A tyrosine on a loop of the target sits at the heart of this site, where the heavy-chain binding loops of an antibody Fv converge on its ring. The target is a plant very-long-chain (3R)-3-hydroxyacyl-CoA dehydratase, possibly just one domain of it. Every structure and binding verdict here comes from prediction rather than experiment.

Target sequence: MPPPSNLYLFGYNSLQAFGWAIAIFRILSNFISTGSFYGGYASAGDLICLLQSVAFLEVIHGAIGLVPSGVVLPLMQWGGRTHFLLAIVRQIDEVQELPAVFITFLAWSLSEVHCIYCALSRGVVYW

Starting Fv: VH: EVQLLESGGGLVQPGGSLRLTCATSGFISKYNSLSWVRQAPGKGLEWVSSYSLLGGKIYYADSVKGRFTISRDNSKSTLSLHMNSLRAEDSALYFCAKDGIGILGPTGFDSWGQGTLVTVSS VL: DIQMTQSPSTLSASVGDRVTITCRASQSIYVYLAWYQQKPGKAPKLLIYTADTLQSGVPSRFSGSGSGTEFTLTISSLQPDDFATYYCQHHYGPRLTFGQGTKVEIK

Predicted starting complex, target first:
């Protein structure tokens, strides 16, 4: 029987992967329907902001020793991406729907799904 | 084909109010913006205000902010510009315009109305 | 706001001439620039958007180039129908500005 912490981490990672997969679907569906990078933030921005905000738990997981990630690198990554999202993209209309934001959202979403998929597919790493 | 028809222009005294209306017809995407652009007699073009259909976001030029209010009635396919505290420098031909959407986002104004004239004088 | 400056303000040319109009932005607008043609008593007509993309129905003698802060509109061989006033306008972000205009006149 896996420990309760392994079941928690599996559940957390599965929900994150599902959320980022929804973000990919929304971004690509918007691009397919419009032929444009415009509307990427409108289609997935709130979801990505929620997923990124909740990802602070990964910093906490490292801080309490639930995962072997440490604290400094997760905090820096989370802080940098959250600052970009919440302080810049969410607040500044001029930037919000630029092609660079679309590409960044797609890249982040694919990366999150890939990294979580790799972690979930390794049977020995189900903590 | 998109068609835009402005109305509501006229003569008004300084400090007065006027309501411009733009009737829109044809297909307009939820990704388009509708805008007011004005041109004083013998002068160049000046952007006044925009209504972005994506999210209903509203933008004003600094010269009109606080005095002008843009609104949209989707049920009647009309764009309105309520102009208050009018000044002589607001005298212009007011155009309603629609942008296009390209791969990089909004383009320039690909559809224009004929304009409605606003004259502010004593 | 981003200021758009056109030069020249007035340009005299003959039919068949190559005409170039310059537009400068006060900060980088990348490629988000449009060009318009306006004849007296008429609404402006979009010629070019995104710096170099020709609007549908616009003759191929019109072309645009540039990026960042400096842009040009070129008419390769001026026709009688091309005597008009030309405006640049940035579409980088939701707050828009136009250039002051360039009048192209018969020499």
């Amino acid at each position: 029987m896996p420990p309760p912490s392994n079941l928690y981490l599996f559940g957390y990672n599965s929900l994150q992967a599902f959320g980022w997969a929804i973000a990919i679907f929304r971004i690509l569906s918007n691009f397919i329907s419009t032929g444009s990078f415009y509307g990427g933030y409108a289609s997935a921005g709130d979801l990505i902001c929620l997923l990124q905000s909740v990802a602070f738990l990964e910093v906490i997981h490292g801080a309490i020793g639930l995962v072997p990630s440490g604290v400094v690198l997760p905090l820096m990554q989370w802080g940098g991406r959250t600052h970009f999202l919440l302080a810049i993209v969410r607040q500044i209309d001029e930037v919000q729907e630029l092609p660079a934001v679309f590409i960044t959202f797609l890249a982040w979403s694919l990366s999150e799904v890939h990294c979580i998929y790799c972690a979930l597919s390794r049977g020995v790493v189900y903590w | 084909e998109v068609q835009l028809l402005e109305s509501g222009g006229g003569l008004v005294q300084p400090g007065g109010s006027l309501r411009l209306t733009c009737a829109t017809s044809g297909f307009i995407s939820k990704y388009n913006s509708l805008s007011w652009v004005r041109q004083a007699p013998g002068k160049g073009l000046e952007w006044v205000s925009s209504y972005s259909l994506l999210g209903g976001k509203i933008y004003y030029a600094d010269s009109v902010k606080g005095r002008f209010t843009i609104s949209r009635d989707n049920s009647k396919s009309t764009l309105s510009l309520h102009m208050n505290s009018l000044r002589a420098e607001d005298s212009a031909l007011y155009f309603c315009a629609k942008d296009g959407i390209g791969i990089l986002g909004p383009t320039g104004f690909d559809s224009w109305g004929q304009g409605t004239l606003v004259t502010v004088s004593s | 706001d981003i200021q758009m400056t056109q030069s020249p303000s007035t340009l005299s040319a003959s039919v068949g001439d190559r005409v170039t109009i310059t537009c400068r932005a006060s900060q980088s607008i990348y490629v988000y620039l449009a060009w318009y043609q306006q004849k007296p008593g008429k609404a402006p007509k979009l010629l070019i958007y995104t710096a170099d993309t020709l609007q549908s129905g616009v003759p191929s003698r019109f072309s645009g180039s540039g990026s960042g802060t400096e842009f040009t509109l070129t008419i390769s061989s001026l026709q009688p129908d091309d005597f008009a006033t030309y405006y640049c306008q940035h579409h980088y972000g939701p707050r828009l500005t136009f250039g002051q205009g360039t009048k192209v006149e018969i020499k």

Binder residues carry H: or L: for the heavy or light chain, numbered sequentially along each, and unprefixed residues belong to the target. The parent is the best design so far.

That tyrosine is Tyr38, and at the start H:Tyr31, H:Leu54, H:Ile101 and H:Pro106 lie against it. The backbone of CDR-H3 hydrogen-bonds to neighbouring Ser36 and Phe37. On the acidic side of the site, Asp93 forms a salt bridge with H:Lys57 and a hydrogen bond with H:Tyr59.

## Mutant 1: along CDR-H3

With H:I103L, H:L104E and H:P106R, the binder ends up with worse predicted binding. H:Leu103 keeps the backbone hydrogen bonds and adds contact with Phe31, and H:Arg106 still meets Tyr38, though H:Leu54 no longer does. H:Leu104 rested on Phe37 and Pro99, whereas glutamate only grazes Ser36 and Pro99. A charge facing that greasy patch is a plausible culprit, but the edits are not tested separately here.

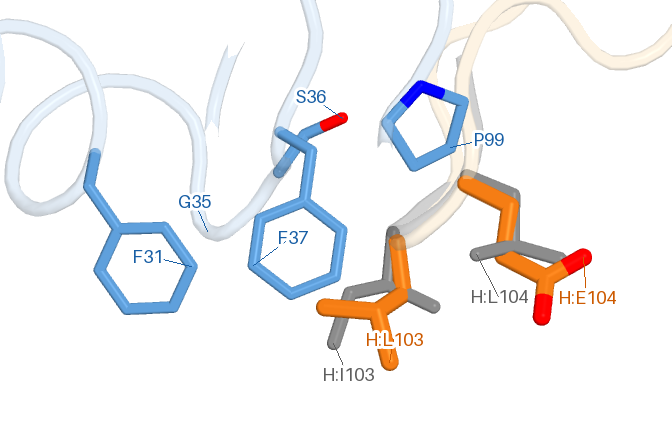
H:I103L and H:L104E near Phe31, Ser36, Phe37 and Pro99, with old side chains gray, new ones orange and target residues blue. Each close-up shows one of several predicted models, with close polar atoms joined by dashes; a bond that most other predictions lack is treated as absent in the text.

## Mutant 2: aspartate in CDR-H2

The edit is H:G56D, and the computed verdict is strongly destabilizing for binding. The glycine has no steady contact with the target, yet the mutant yields no reliable pose, so contacts cannot explain the drop. Added negative charge near an acidic surface, or a change in loop shape, might be responsible.

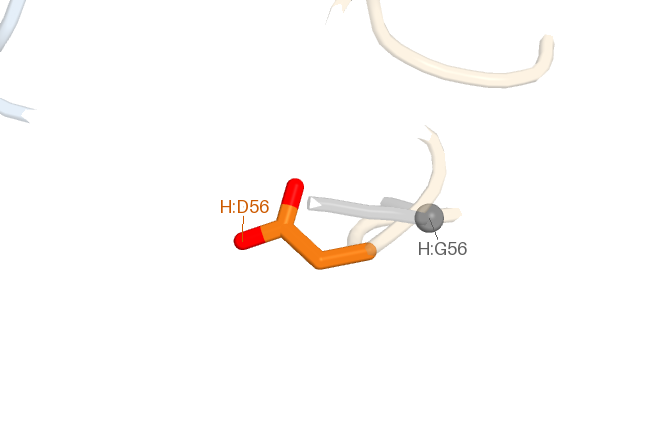
H:G56D laid onto the parent's pose, with no target residue close enough to draw.

## Mutant 3: moving a branch point

In the H:I101L mutant, predicted recognition of the target improves over the parent. Isoleucine touched Tyr38, while leucine touches both Tyr38 and Ser36. Branching one carbon farther from the backbone may fit this loop better. Elsewhere, H:Tyr31 gains contact with Gly39 and H:Lys57 settles against Asp93, while L:Tyr92 eases away from Leu98. This becomes the parent.

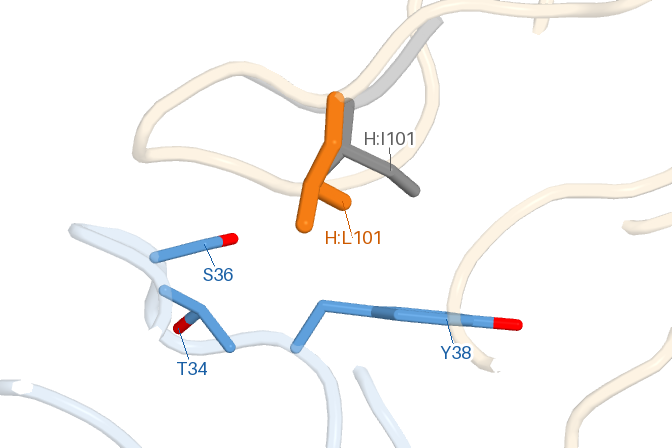
H:I101L beside Thr34, Ser36 and Tyr38.

## Mutant 4: proline in CDR-H3

Here is the call for H:L104P: predicted binding is sharply down. The leucine covered Phe37 and Pro99, and with proline the model cannot place the binder with confidence. Proline has less reach and restricts the backbone, which could disturb the hydrogen bonds made by H:Ile103 next door.

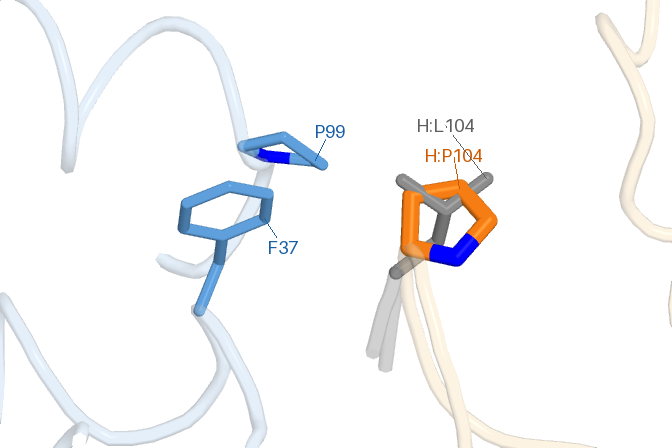
H:L104P laid onto the parent's pose, near Phe37 and Pro99.

## Mutant 5: isoleucine beside Tyr38

The expected effect of H:P106I is that binding gets much weaker. H:Pro106 sits against Tyr38, and no dependable pose emerges with isoleucine. Both side chains are nonpolar, so proline probably offers something more, such as a compact ring that stacks on the tyrosine or a backbone that sets the loop's shape.

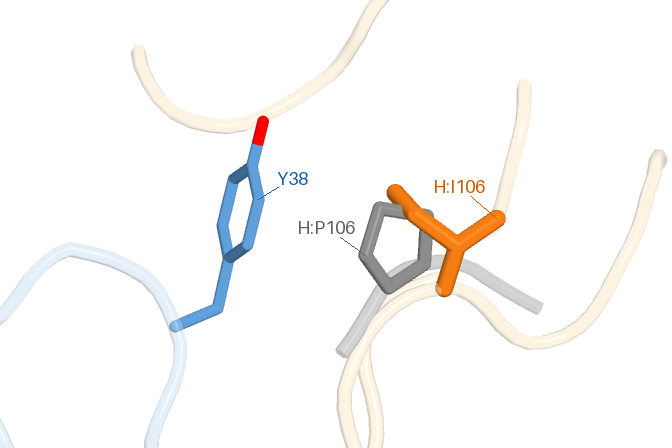
H:P106I laid onto the parent's pose, next to Tyr38.

## Mutant 6: aromatics in CDR-L3

The mutant with L:Y92F and L:P94Y is predicted to be a stronger binder than the parent. L:Phe92 only brushes Leu98, as the tyrosine did. L:Pro94 touched Glu94, but L:Tyr94 spans Asp93 and Glu94 and hydrogen-bonds to Tyr38. The new contacts point to L:Tyr94 as the source of the gain, though neither edit is tested alone. Both carry forward.

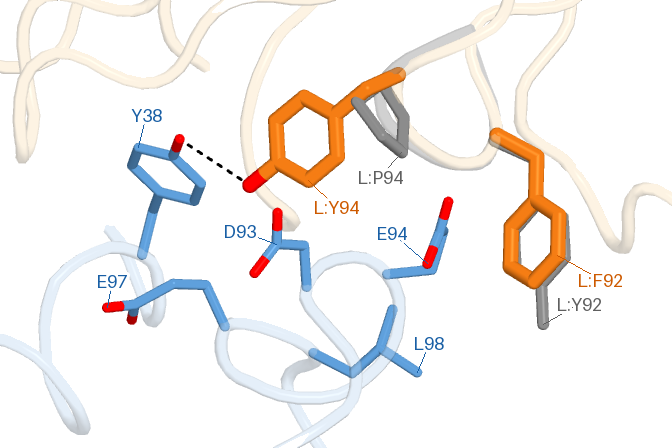
L:P94Y and L:Y92F near Tyr38, Asp93, Glu94 and Leu98.

## Mutant 7: aspartate on the new parent

As for H:G56D on this parent, modelled binding ends up far worse. Again a glycine with no stable contact gives way to aspartate, and again there is no trustworthy pose. The intervening edits to CDR-H3 and CDR-L3 do not make room for this one.

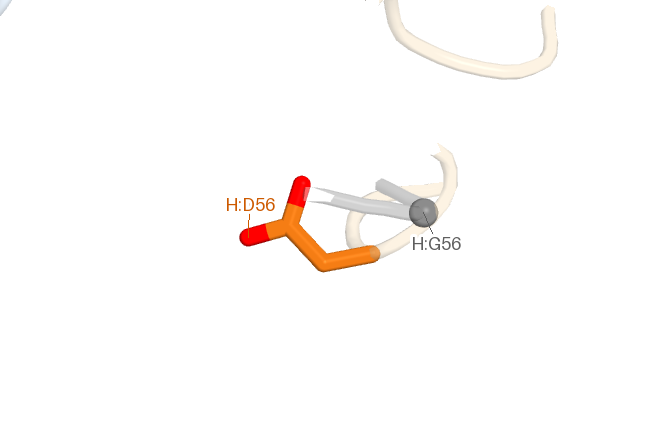
H:G56D overlaid on the parent's pose, with no target residue near enough to show.

## Mutant 8: the tip of CDR-H3

The edits are H:I103L and H:L104Y, and the computed verdict is roughly neutral for binding. H:Leu103 again adds Phe31 while keeping the hydrogen bonds to Ser36 and Phe37, which use its backbone. H:Tyr104 covers Phe37 and Pro99 as leucine did, suggesting that this patch accepts an aromatic ring. The parent stays.

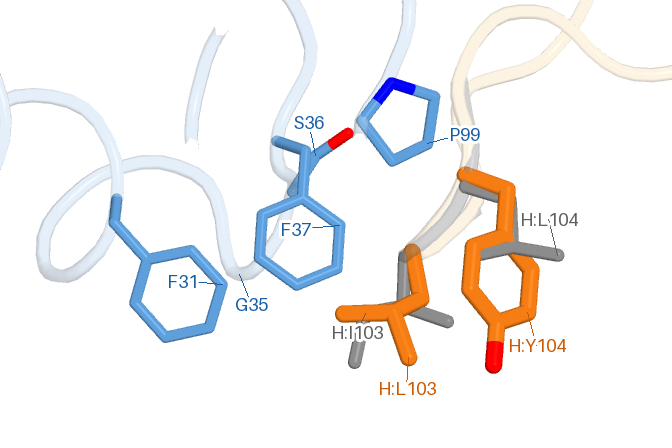
H:I103L and H:L104Y near Phe31, Ser36, Phe37 and Pro99.

## Mutant 9: across CDR-H2 and CDR-H3

With H:K57N, H:I103W and H:P106Y, predicted recognition is far poorer than in the parent. No convincing pose remains. H:Lys57 had a salt bridge to Asp93, which neutral asparagine cannot make, and a hydrogen bond to Gln96. Meanwhile, bulky rings replace H:Ile103 against Phe37 and H:Pro106 against Tyr38. Any of the three could be to blame.

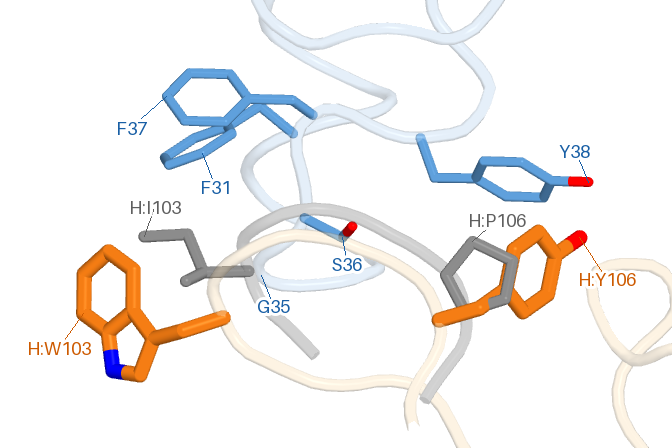
H:I103W and H:P106Y laid onto the parent's pose, near Phe31, Ser36, Phe37 and Tyr38.

## Mutant 10: a phenylalanine in each chain

For H:L54F with L:Y32F, the call is that predicted binding is down. H:Phe54 touches the same Tyr38, Ala42 and Glu97 as leucine, so its bulk finds no new partner. L:Phe32 loses the tyrosine's faint contact with Pro99, and the hydrogen bond from H:Tyr59 to Asp93 disappears. The larger ring may nudge CDR-H2 out of place, but the two edits cannot be separated.

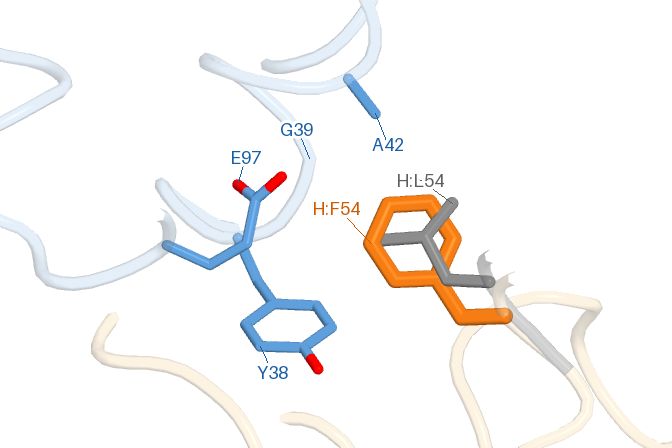
H:L54F among Tyr38, Gly39, Ala42 and Glu97.

## Mutant 11: a charge pair and a tryptophan

The expected effect of H:G55K, H:G56D and H:L104W is that binding gets stronger. Where glycine made no lasting contact, H:Lys55 lies along Glu97, forms a salt bridge with it, and takes over the hydrogen bond to Gln96 from H:Lys57. H:Trp104 covers Phe37 and Pro99, as leucine did.

H:Asp56 still has no steady partner on the target. It is costly alone but tolerated here, perhaps because the neighbouring lysine offsets its charge. No single edit can be given the credit, and all three enter the parent.

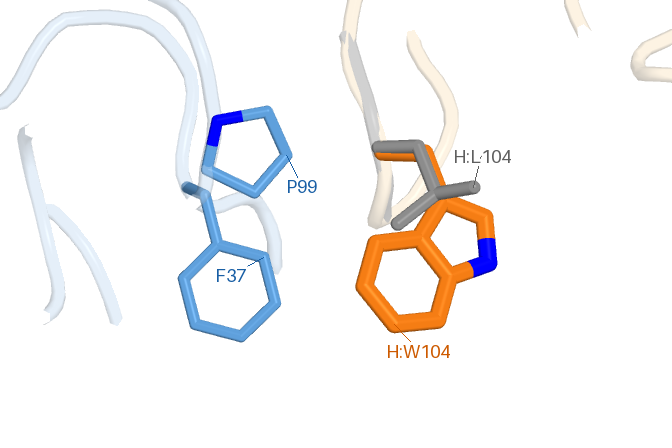
H:L104W against Phe37 and Pro99.

## Mutant 12: around Tyr38 and Asp93

The mutant with H:L54D, H:Y59I and H:P106I is a weaker predicted binder than the parent. H:Asp54 only skims Ala42, giving up the leucine's contacts with Tyr38 and Glu97, and H:Ile59 cannot make the hydrogen bond to Asp93. H:Lys55 also loses its salt bridge, possibly because the new aspartate repels Glu97.

H:Ile106 does touch Tyr38 this time, so isoleucine there does not always prevent a pose. New contacts from H:Tyr31 and L:Tyr32 are not enough to offset the losses.

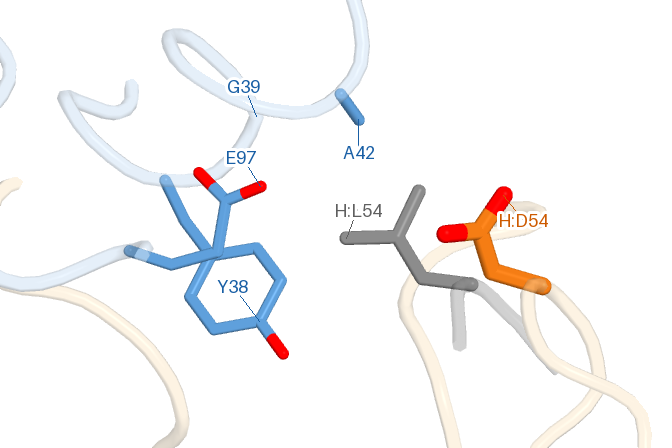
H:L54D near Tyr38, Gly39, Ala42 and Glu97.

## Mutant 13: relocating a hydroxyl

With H:P106Y and L:Y94F, the binder ends up far worse in predicted binding. L:Phe94 still lies on Asp93 and Glu94, but lacks the hydroxyl that bonded to Tyr38. H:Tyr106 keeps the proline's contact with Tyr38 and supplies a hydrogen bond of its own. That apparently even trade does not explain so large a drop, though losing the proline may again matter.

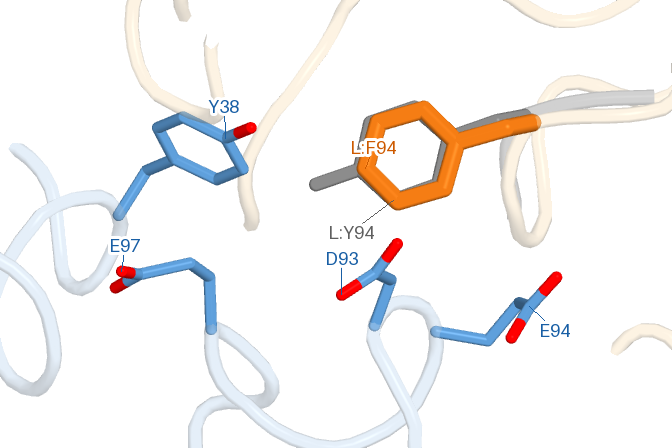
L:Y94F near Tyr38, Asp93, Glu94 and Glu97.

## Mutant 14: an asparagine in each chain

The edits are H:K55N and L:G93N, and the computed verdict is destabilizing for binding. Shorter and uncharged, H:Asn55 loses the lysine's links to both Gln96 and Glu97. L:Asn93 hardly touches Glu94, like the glycine before it. L:Tyr94 also loses its hydrogen bond to Tyr38, and H:Ile103 its contact with Phe31. The result fits a useful role for H:Lys55 without isolating it.

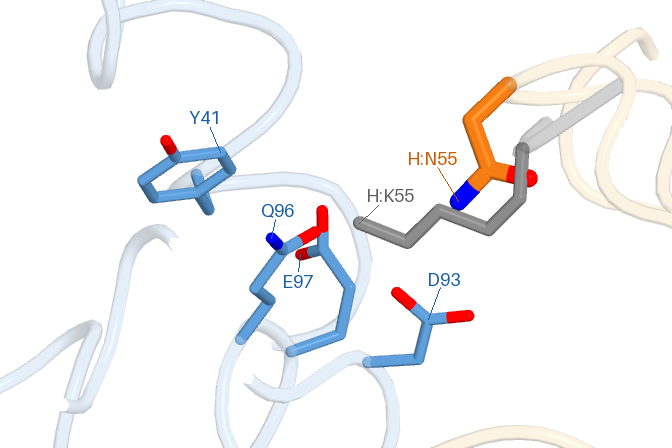
H:K55N near Tyr41, Asp93, Gln96 and Glu97.

## What the target wants

The best design is mutant 11, which carries H:G55K, H:G56D, H:I101L, H:L104W, L:Y92F and L:P94Y. It is predicted to bind far better than the starting Fv, with moderate confidence in the modelled interface.

Final Fv: VH: EVQLLESGGGLVQPGGSLRLTCATSGFISKYNSLSWVRQAPGKGLEWVSSYSLLKDKIYYADSVKGRFTISRDNSKSTLSLHMNSLRAEDSALYFCAKDGLGIWGPTGFDSWGQGTLVTVSS VL: DIQMTQSPSTLSASVGDRVTITCRASQSIYVYLAWYQQKPGKAPKLLIYTADTLQSGVPSRFSGSGSGTEFTLTISSLQPDDFATYYCQHHFGYRLTFGQGTKVEIK

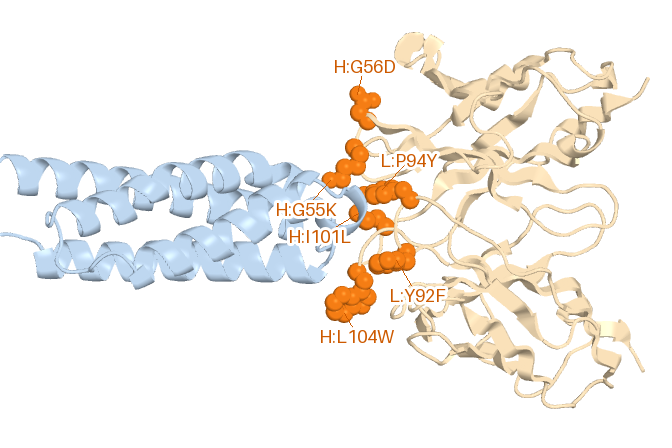
The final complex, with the target pale blue, the binder pale orange and side chains that differ from the start as orange spheres.

The predictions favor surrounding Tyr38 with nonpolar side chains: H:Leu54, H:Pro106 and H:Leu101, the only edit to improve things on its own. H:Tyr31 adds a ring and a hydrogen bond to Asn30, and L:Tyr94 offers a hydroxyl to Tyr38.

Along Ser36 and Phe37, they favor keeping the backbone hydrogen bonds of H:Gly102 and H:Ile103, where leucine also appears acceptable. H:104 suits a large hydrophobic or aromatic side chain over Phe37 and Pro99. The acidic side suits long positive side chains, with H:Lys55 for Glu97 and H:Lys57 for Asp93, supported by the hydroxyl of H:Tyr59.

The predictions argue against proline at H:104, aspartate at H:56 on its own, and replacing H:Pro106, since every mutant that does so falls behind. On evidence from combined edits only, they also disfavor acids at H:54 or H:104, and trading either CDR-H2 lysine for asparagine.